# Fitting a nanobody to a Dermacoccus toxin

How can a binder cover a greasy surface without stranding the polar groups scattered across it? That is the problem posed by this site on a toxin from Dermacoccus. Its strands offer leucine, valine, isoleucine and phenylalanine, interspersed with histidines and charged side chains and flanked by loops and helices. The structures and binding effects described here, however plausible, are predictions rather than measurements.

The target sequence: MDDAVTLHPSAFKHGLSAEDVTQAWMTGFARQARLEDDQPERYLRIGVDTKGRPVEVVALVFDQKRTLIIHAMPVRKATLDLLEGRKR

The starting nanobody: QVQLVESGGGSVQAGGSLRLSCAASGVTLSDYLMGWFRQAPGKQREFVAAITDGDGITYYADSVKGRFTITRDNAKNTMYLQMDSLKPEDTAVYYCNARDFKDPFRIRNYWGQGTQVTVSS

A model of the two together, with the target as the first chain:
Amino acid sequence: MDDAVTLHPSAFKHGLSAEDVTQAWMTGFARQARLEDDQPERYLRIGVDTKGRPVEVVALVFDQKRTLIIHAMPVRKATLDLLEGRKR
Amino acid sequence: QVQLVESGGGSVQAGGSLRLSCAASGVTLSDYLMGWFRQAPGKQREFVAAITDGDGITYYADSVKGRFTITRDNAKNTMYLQMDSLKPEDTAVYYCNARDFKDPFRIRNYWGQGTQVTVSS
């Protein structure tokens, strides 16, 4: 699929399933910050897993369509603070 | 220390083919997200293709999909970009890139010096 989301092995380091990681990315579109100015763009999102638990997710977005998720874990306070700072 | 050296650039007529090489030293290339980028005069650098560490999943910009193929030869520690059906708009300096994202909040990029590709009609 041309718009597919792919999970890098590093996205599983903290024990979340592929389904939980993917859902957190998809539900986190309204709580995101761009971490990288050049291609591929790098985004941080905070979304929810299949049980509604908050999850932080970092991904690379190639050519605005192809996404490689490289990090996912239960949200940390430092990550919330980073996102809140960039929202300003 | 990571060193990336591109080769294989040159001049070719439209419809022709070239193969770019990126030789890596100081690292094992298959441990990195490897990629090709290009920059034409007066334009911003743009993504062309990437191949993931490990399993070698590939990504392409829409403008080159179906014409360009990124591959990796781990034995030679070298990445390639096979460019077929070349068009004048493919004219650019092509750069090899390696990405280390062990820390997803501080990604390190390594760049080669670039190789010129010129496609004339």

Residues are numbered sequentially along each chain, with no antibody numbering scheme. At the outset, the binder's CDR3 loop sets Phe101, Pro104 and Phe105 against the target's strands, while Arg99 reaches a target loop at Gln39 and Pro40. From CDR2, Tyr59 meets the target's Phe62, Arg66 and Leu68. Each round mutates the current lead, the best design so far.

## Round 1: Phe101→Leu

Could Phe101→Leu weaken the interaction with the target? Unlikely; it is predicted to strengthen it.

Phenylalanine at this CDR3 position touches the target's His8 and Ile70, whereas leucine keeps only Ile70. Elsewhere, the binder's Ala50 gains contact with the target's Phe62. A smaller, still hydrophobic side chain may let the binder settle more comfortably. This variant becomes the current lead.

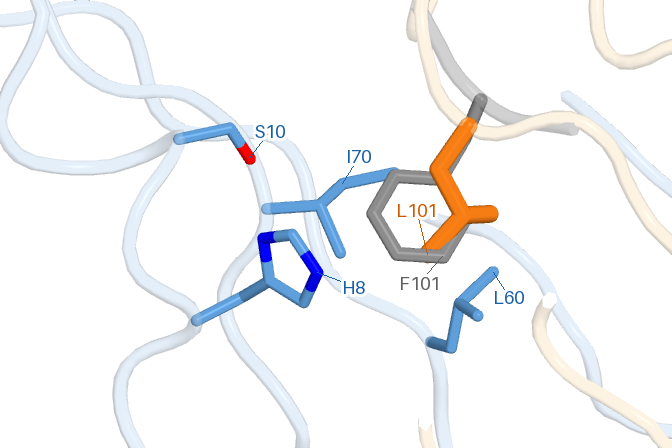
Phe101→Leu near the target's His8, Leu60 and Ile70, with the old side chain gray, the new one orange and target residues blue. Each close-up shows one of several predicted models, with close polar atoms joined by dashes; a bond that most other predictions lack is treated as absent in the text.

## Round 2: Leu101→Met and Phe105→Leu

What do Leu101→Met and Phe105→Leu do to binding? They are predicted to impair it severely.

In the lead, Leu101 rests on the target's Ile70, and Phe105 nestles among its Leu35, Leu44, Val58, His71 and Thr79. Both replacements are hydrophobic, yet the variant cannot be placed reliably on the target. This round cannot tell us which mutation is responsible, and neither is kept.

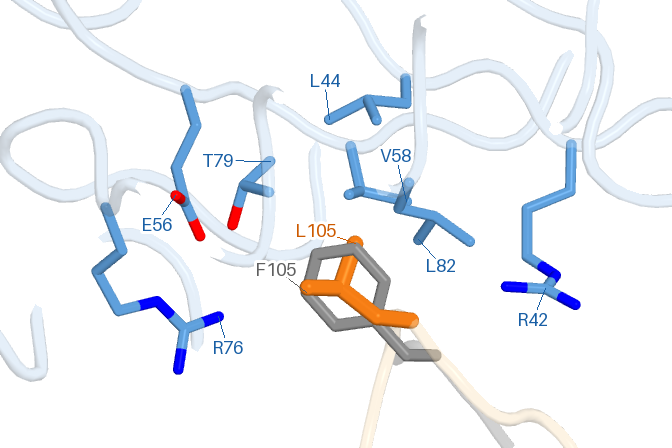
Phe105→Leu with the target's Leu44, Val58, Thr79 and Leu82.

## Round 3: Leu101→Asn

Is the Leu101→Asn variant predicted to bind more strongly or more weakly? Much more weakly.

Asparagine still touches the target's Ile70 and even adds a hydrogen bond to its Arg42. But an amide must shed water to sit against a hydrocarbon, and the new bond probably does not repay that cost. Leu101 stays.

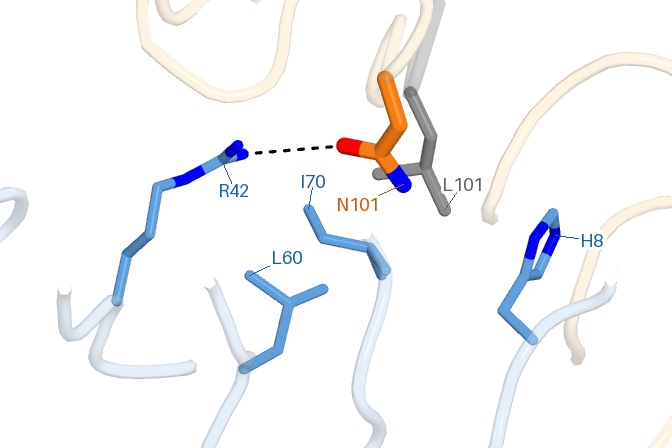
Leu101→Asn with the target's Arg42 and Ile70.

## Round 4: Ile57→Glu

Could Ile57→Glu weaken the interaction? Unlikely; predicted binding stays similar.

Ile57, in CDR2, only grazes the target's Thr6. Glutamate makes fuller contact and hydrogen-bonds to it, but a bond that water could equally supply may bring little net gain. The lead keeps isoleucine.

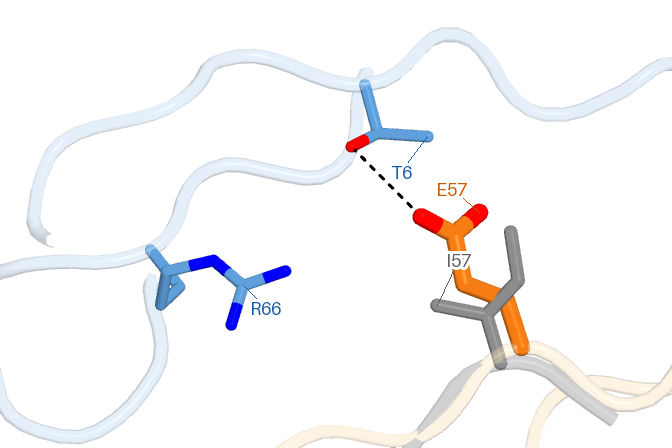
Ile57→Glu with the target's Thr6 and Arg66.

## Round 5: Asn109→Asp

How does Asn109→Asp affect binding? It is expected to impair it.

Neither side chain at this CDR3 position touches the target consistently, so contacts do not explain the loss. The added negative charge might disturb the loop or act at a distance. Asn109 is retained.

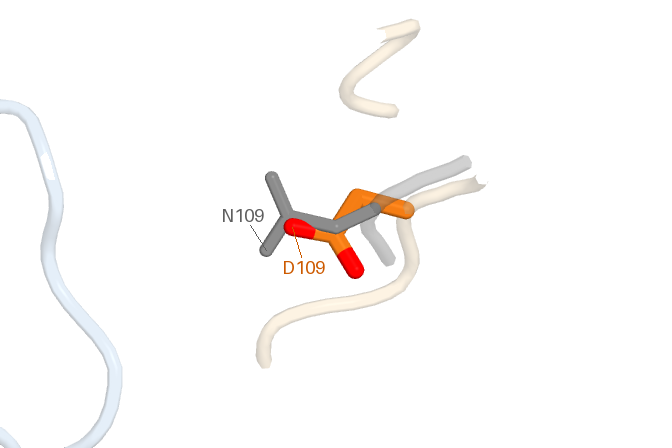
Asn109→Asp, with no target residue close enough to be drawn.

## Round 6: Phe105→Leu

Is Phe105→Leu on its own predicted to strengthen or weaken binding? To weaken it sharply.

Leucine loses the ring's contacts with the target's Leu35, Leu44, Val58, His71 and Thr79, leaving a backbone hydrogen bond to Arg42. A new salt bridge from the binder's Arg99 to the target's Glu36 does not rescue it. Hydrophobicity alone seems insufficient here, and this mutation could account for the outcome of round 2. Phe105 remains.

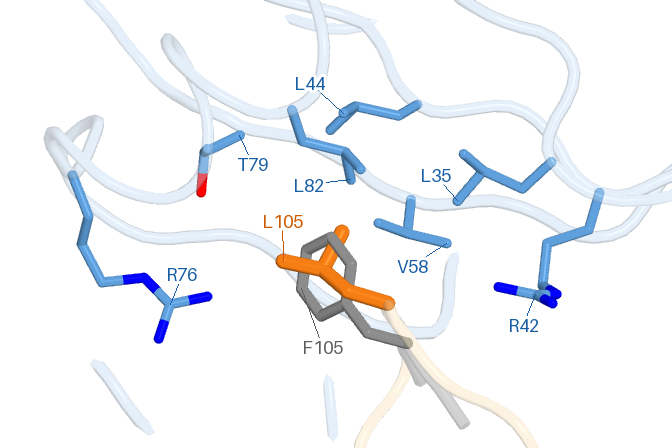
Phe105→Leu with the target's Leu35, Arg42, Leu44 and Val58.

## Round 7: Tyr59→Val and Pro104→Trp

Could Tyr59→Val with Pro104→Trp weaken the interaction? Yes, the predicted loss is large.

Tyr59 lies against the target's Phe62 and Arg66. Pro104 fits against its Val58, Ile70 and His71, with a backbone hydrogen bond to Arg42. After both mutations, no dependable bound arrangement emerges. Swapping a compact, rigid proline for tryptophan may distort CDR3, but that effect cannot be separated from losing the tyrosine. Both mutations are dropped.

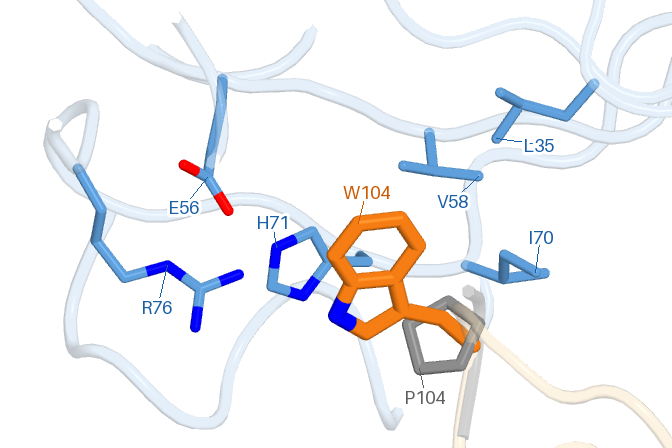
Pro104→Trp with the target's Val58, Ile70 and His71.

## Round 8: Ala50→Val and Ile107→Val

What do Ala50→Val and Ile107→Val do to binding? They lower its predicted strength.

Position 50 in CDR2 still touches the target's Phe62, and position 107 in CDR3 still touches its Arg42. Elsewhere, the binder's Asp62 loses a backbone hydrogen bond to the target's Asp63, while its Asn109 gains a hydrogen bond to the target's Glu36. Adding bulk at one spot and trimming it at another may shift the fit, though neither mutation is isolated. The lead is unchanged.

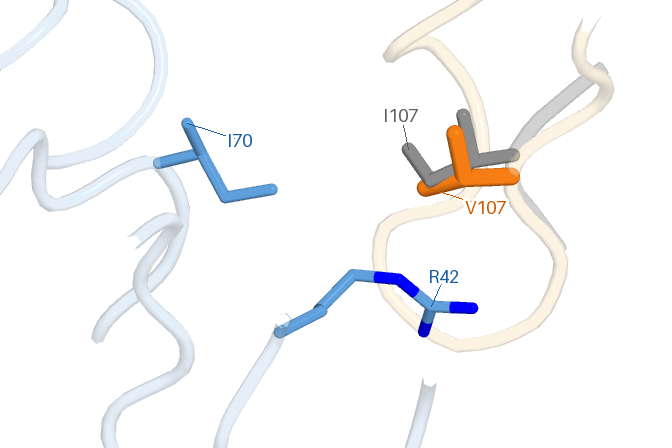
Ile107→Val with the target's Arg42 and Ile70.

## Round 9: Arg99→Trp

Is the Arg99→Trp variant predicted to gain or lose affinity? To lose a great deal.

Like arginine, tryptophan hydrogen-bonds to the backbone of the target's Gln39 and touches Pro40, and it adds further contact with Gln39. The contacts therefore do not explain the drop. Lost positive charge might, since the target's acidic Glu36, Asp37 and Asp38 immediately precede these residues. Tryptophan is not adopted.

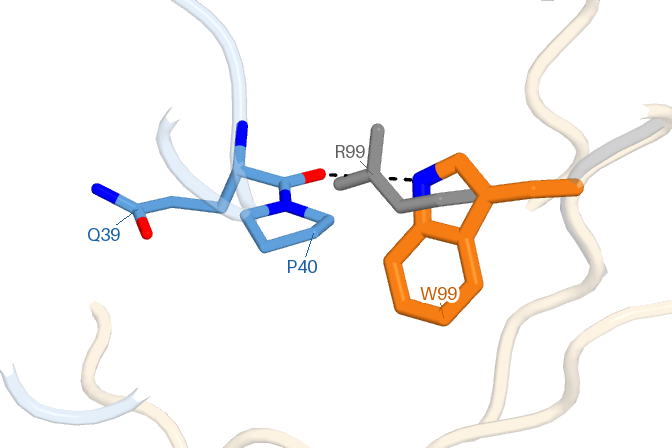
Arg99→Trp with the target's Gln39 and Pro40.

## Round 10: Asp53→Glu and Tyr59→Ala

Could Asp53→Glu with Tyr59→Ala weaken the interaction? Yes, it likely weakens it greatly.

In the lead, Asp53 hydrogen-bonds to the target's His8, and Tyr59 covers its Phe62 and Arg66. With the acid lengthened and the ring removed, the binder's position becomes uncertain. Either CDR2 mutation could contribute, and both are set aside.

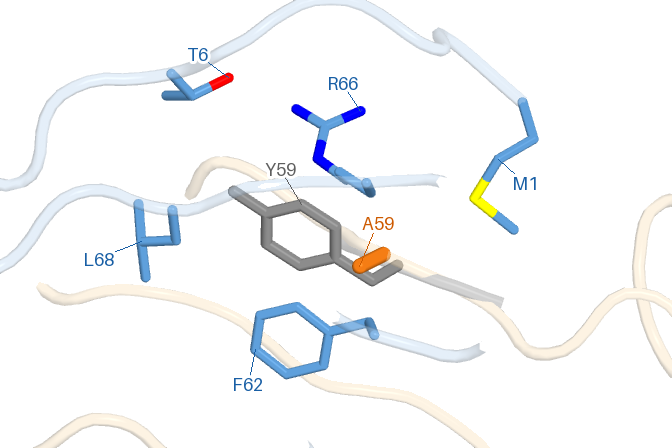
Tyr59→Ala with the target's Phe62, Arg66 and Leu68.

## Round 11: Asp53→Gly and Arg99→Lys

How do Asp53→Gly and Arg99→Lys affect binding? They are predicted to enhance it.

Glycine gives up the contact and hydrogen bond with the target's His8. Lysine stays against the target's Pro40 but loses the hydrogen bond to the Gln39 backbone. Lost contacts cannot explain a gain; perhaps glycine relaxes CDR2 while lysine preserves a useful charge. Neither earns the credit alone, and both enter the current lead alongside Leu101.

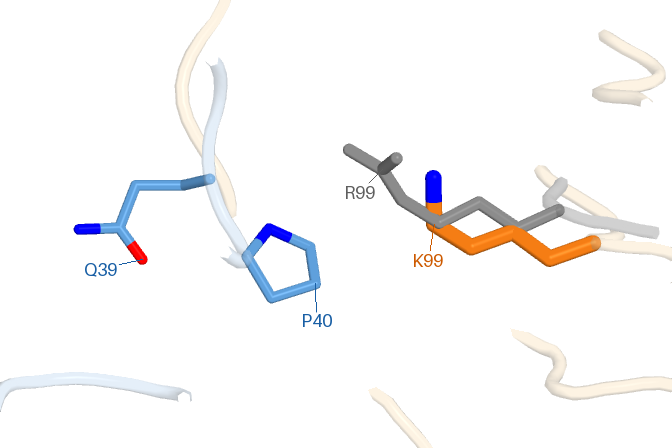
Arg99→Lys with the target's Gln39 and Pro40.

## Round 12: Leu33→Thr and Ile57→Trp

Are Leu33→Thr and Ile57→Trp predicted to strengthen or weaken binding? To weaken it substantially.

Leu33, in CDR1, brushes the target's Leu60, Phe62 and Leu68, whereas threonine just reaches His8. Tryptophan touches the target's Thr6, as Ile57 now does, and the binder's Phe47 loses the target's Gln39. Less hydrophobic cover, extra bulk or both may unseat the binder. Neither mutation is carried forward.

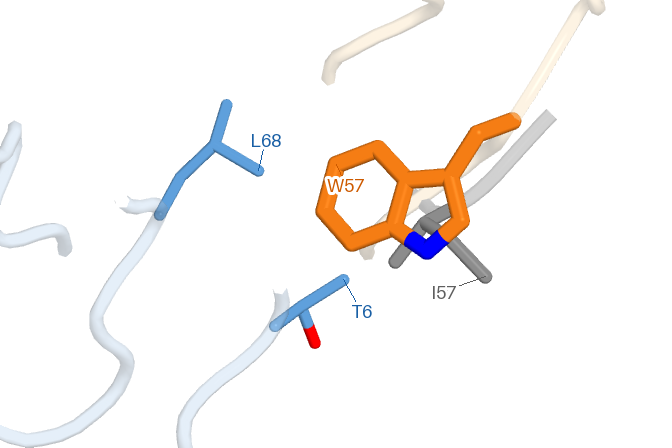
Ile57→Trp with the target's Thr6 and Leu68.

## Round 13: Leu101→Asp

Could Leu101→Asp weaken the interaction? Yes, modelled binding falls steeply.

In the current lead, Leu101 touches both His8 and Ile70 of the target. With aspartate, no reliable complex is found. A carboxylate is costly to bury beside isoleucine, and together with the asparagine result this suggests a need for a nonpolar side chain. Leucine is kept.

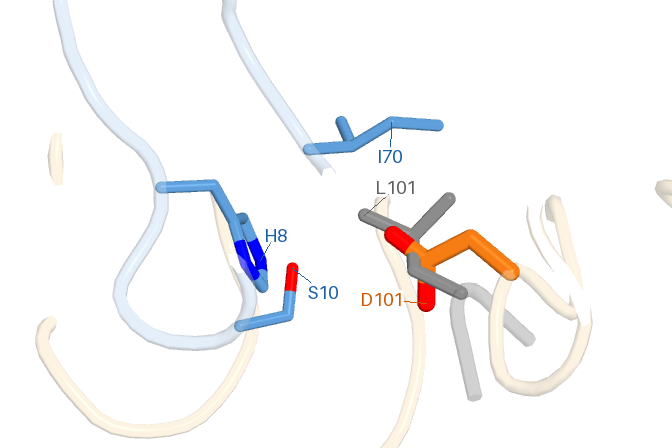
Leu101→Asp with the target's His8, Ser10 and Ile70.

## Round 14: Thr28→Ala and Lys102→Ser

What do Thr28→Ala and Lys102→Ser do to binding? They leave predicted binding essentially unchanged.

Position 28 in CDR1 makes no lasting contact with either side chain. Position 102 in CDR3 hydrogen-bonds to the target's Lys13 through its backbone, which serine does just as lysine does. That probably explains the tolerance. The lead stays as it is.

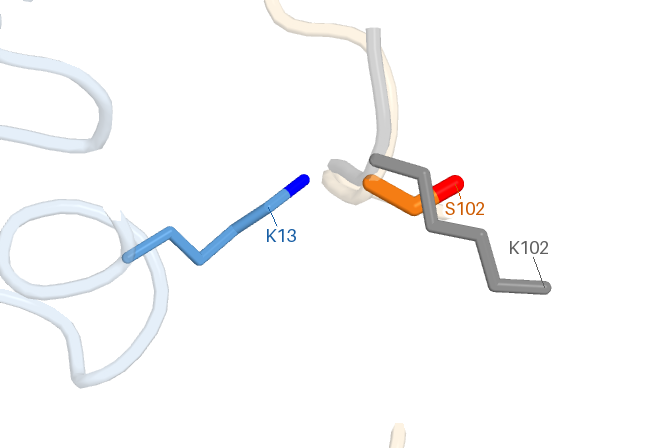
Lys102→Ser with the target's Lys13.

## Round 15: Thr52→Val

Is Thr52→Val predicted to strengthen or weaken binding? Neither; it stays about the same.

Threonine and valine have similar branched shapes, and both rest against the target's Leu68 from CDR2. Shape seems to matter more here than the hydroxyl group. The lead retains Thr52.

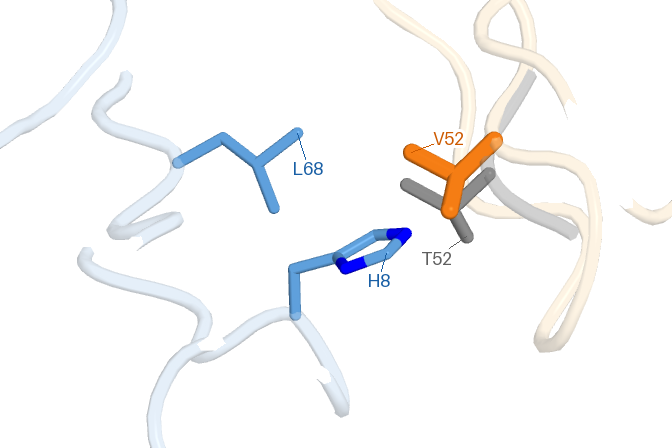
Thr52→Val with the target's His8 and Leu68.

## Round 16: Phe105→Ser

Could Phe105→Ser weaken the interaction? Yes, it is predicted to.

Serine abandons the pocket formed by the target's Leu35, Leu44, Val58, His71, Thr79 and Leu82, and merely skims Arg42. The drop is milder than with leucine, though measured against a different lead, so the penalty need not track side-chain size. Both results suggest that the pocket favors the aromatic ring, which stays.

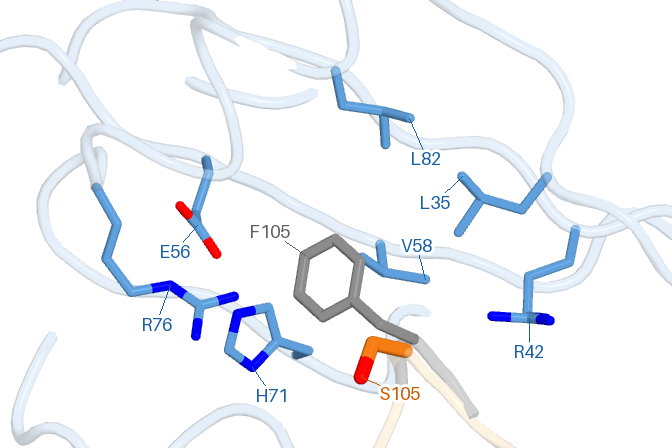
Phe105→Ser with the target's Leu35, Arg42, Val58, His71 and Leu82.

## Round 17: Tyr59→Val

What does Tyr59→Val alone do to binding? It is expected to impair it badly.

Valine still touches the target's Arg66 but loses Phe62, and the binder's Phe47 loses the target's Gln39. New salt bridges from the binder's Asp62 to the target's Lys65 and Arg66 do not compensate. Tyrosine's broad ring probably steadies this side of the interface, so its loss may also underlie rounds 7 and 10. Tyr59 remains.

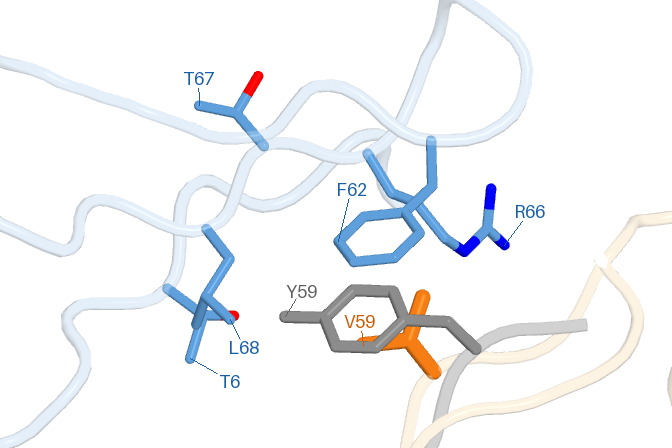
Tyr59→Val with the target's Phe62, Arg66 and Leu68.

## Round 18: Ile57→Val and Leu101→Val

Is the variant with Ile57→Val and Leu101→Val predicted to bind more tightly or more loosely? More loosely.

Val57 preserves contact with the target's Thr6, while Val101 keeps its Ile70 but loses His8. Valine may be too short at 101, although the paired mutations leave that unproven. Neither is adopted.

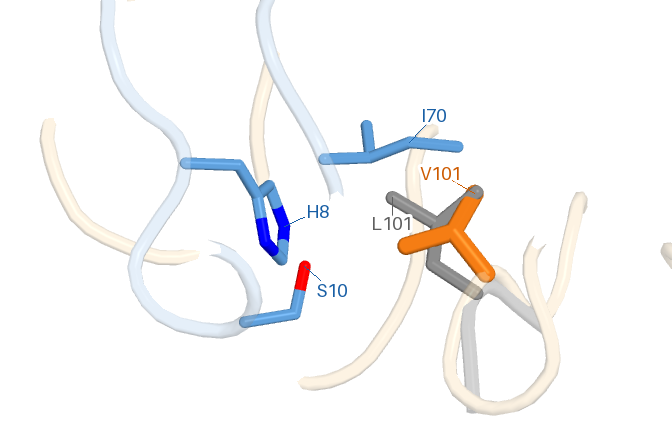
Leu101→Val with the target's His8, Ser10 and Ile70.

## Round 19: Lys99→Met

Could Lys99→Met weaken the interaction? Yes, predicted binding is far weaker.

Methionine touches the target's Pro40 just as lysine does, although the binder's Phe47 loses the target's Gln39. The two side chains are similar in length, but methionine is neutral. As with tryptophan, this points to positive charge, even though the lead shows no salt bridge from this position. Lys99 stays.

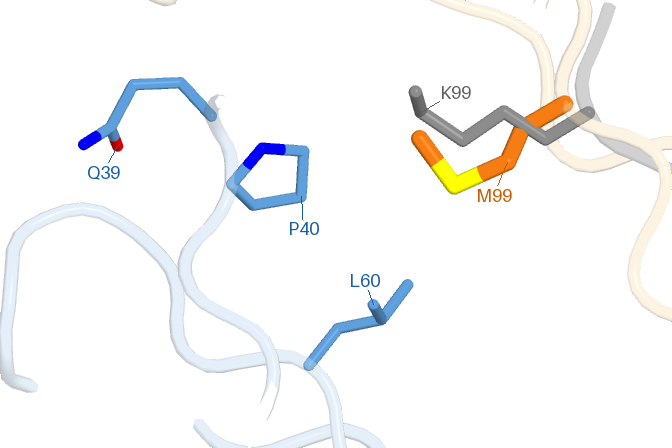
Lys99→Met with the target's Gln39, Pro40 and Leu60.

## The final design

The best design is the lead from round 11, carrying Asp53→Gly, Arg99→Lys and Phe101→Leu. It is predicted to bind far better than the starting nanobody, and its interface is modelled with confidence.

Its sequence: QVQLVESGGGSVQAGGSLRLSCAASGVTLSDYLMGWFRQAPGKQREFVAAITGGDGITYYADSVKGRFTITRDNAKNTMYLQMDSLKPEDTAVYYCNAKDLKDPFRIRNYWGQGTQVTVSS

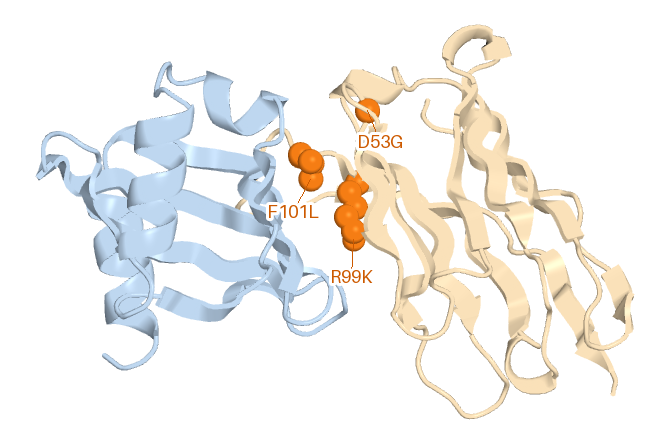
The whole final complex, with the target pale blue, the binder pale orange and side chains that differ from the start as orange spheres.

## What this target wants from a binder

The predictions favor two aromatic anchors on the binder: Phe105 in the pocket around the target's Leu35, Leu44 and Val58, and Tyr59 against its Phe62 and Arg66. At binder position 101, beside the target's His8 and Ile70, they favor a medium-sized hydrophobic side chain, with leucine the best tried. At 99, near the target's Pro40 and an acidic stretch, they favor a positive charge, with lysine doing well in combination with Gly53.

The binder's Pro104, Ile107, Ala50 and Leu33 are sensible to preserve, although each was changed only as part of a pair. There appears to be more freedom at 28 and 102, and room for valine at 52 or glutamate at 57.

The predictions argue against smaller side chains at either aromatic anchor, asparagine or aspartate at 101, neutral hydrophobic residues at 99, and aspartate at 109. They also give little reason to chase extra hydrogen bonds or salt bridges on this target at the expense of a close hydrophobic fit.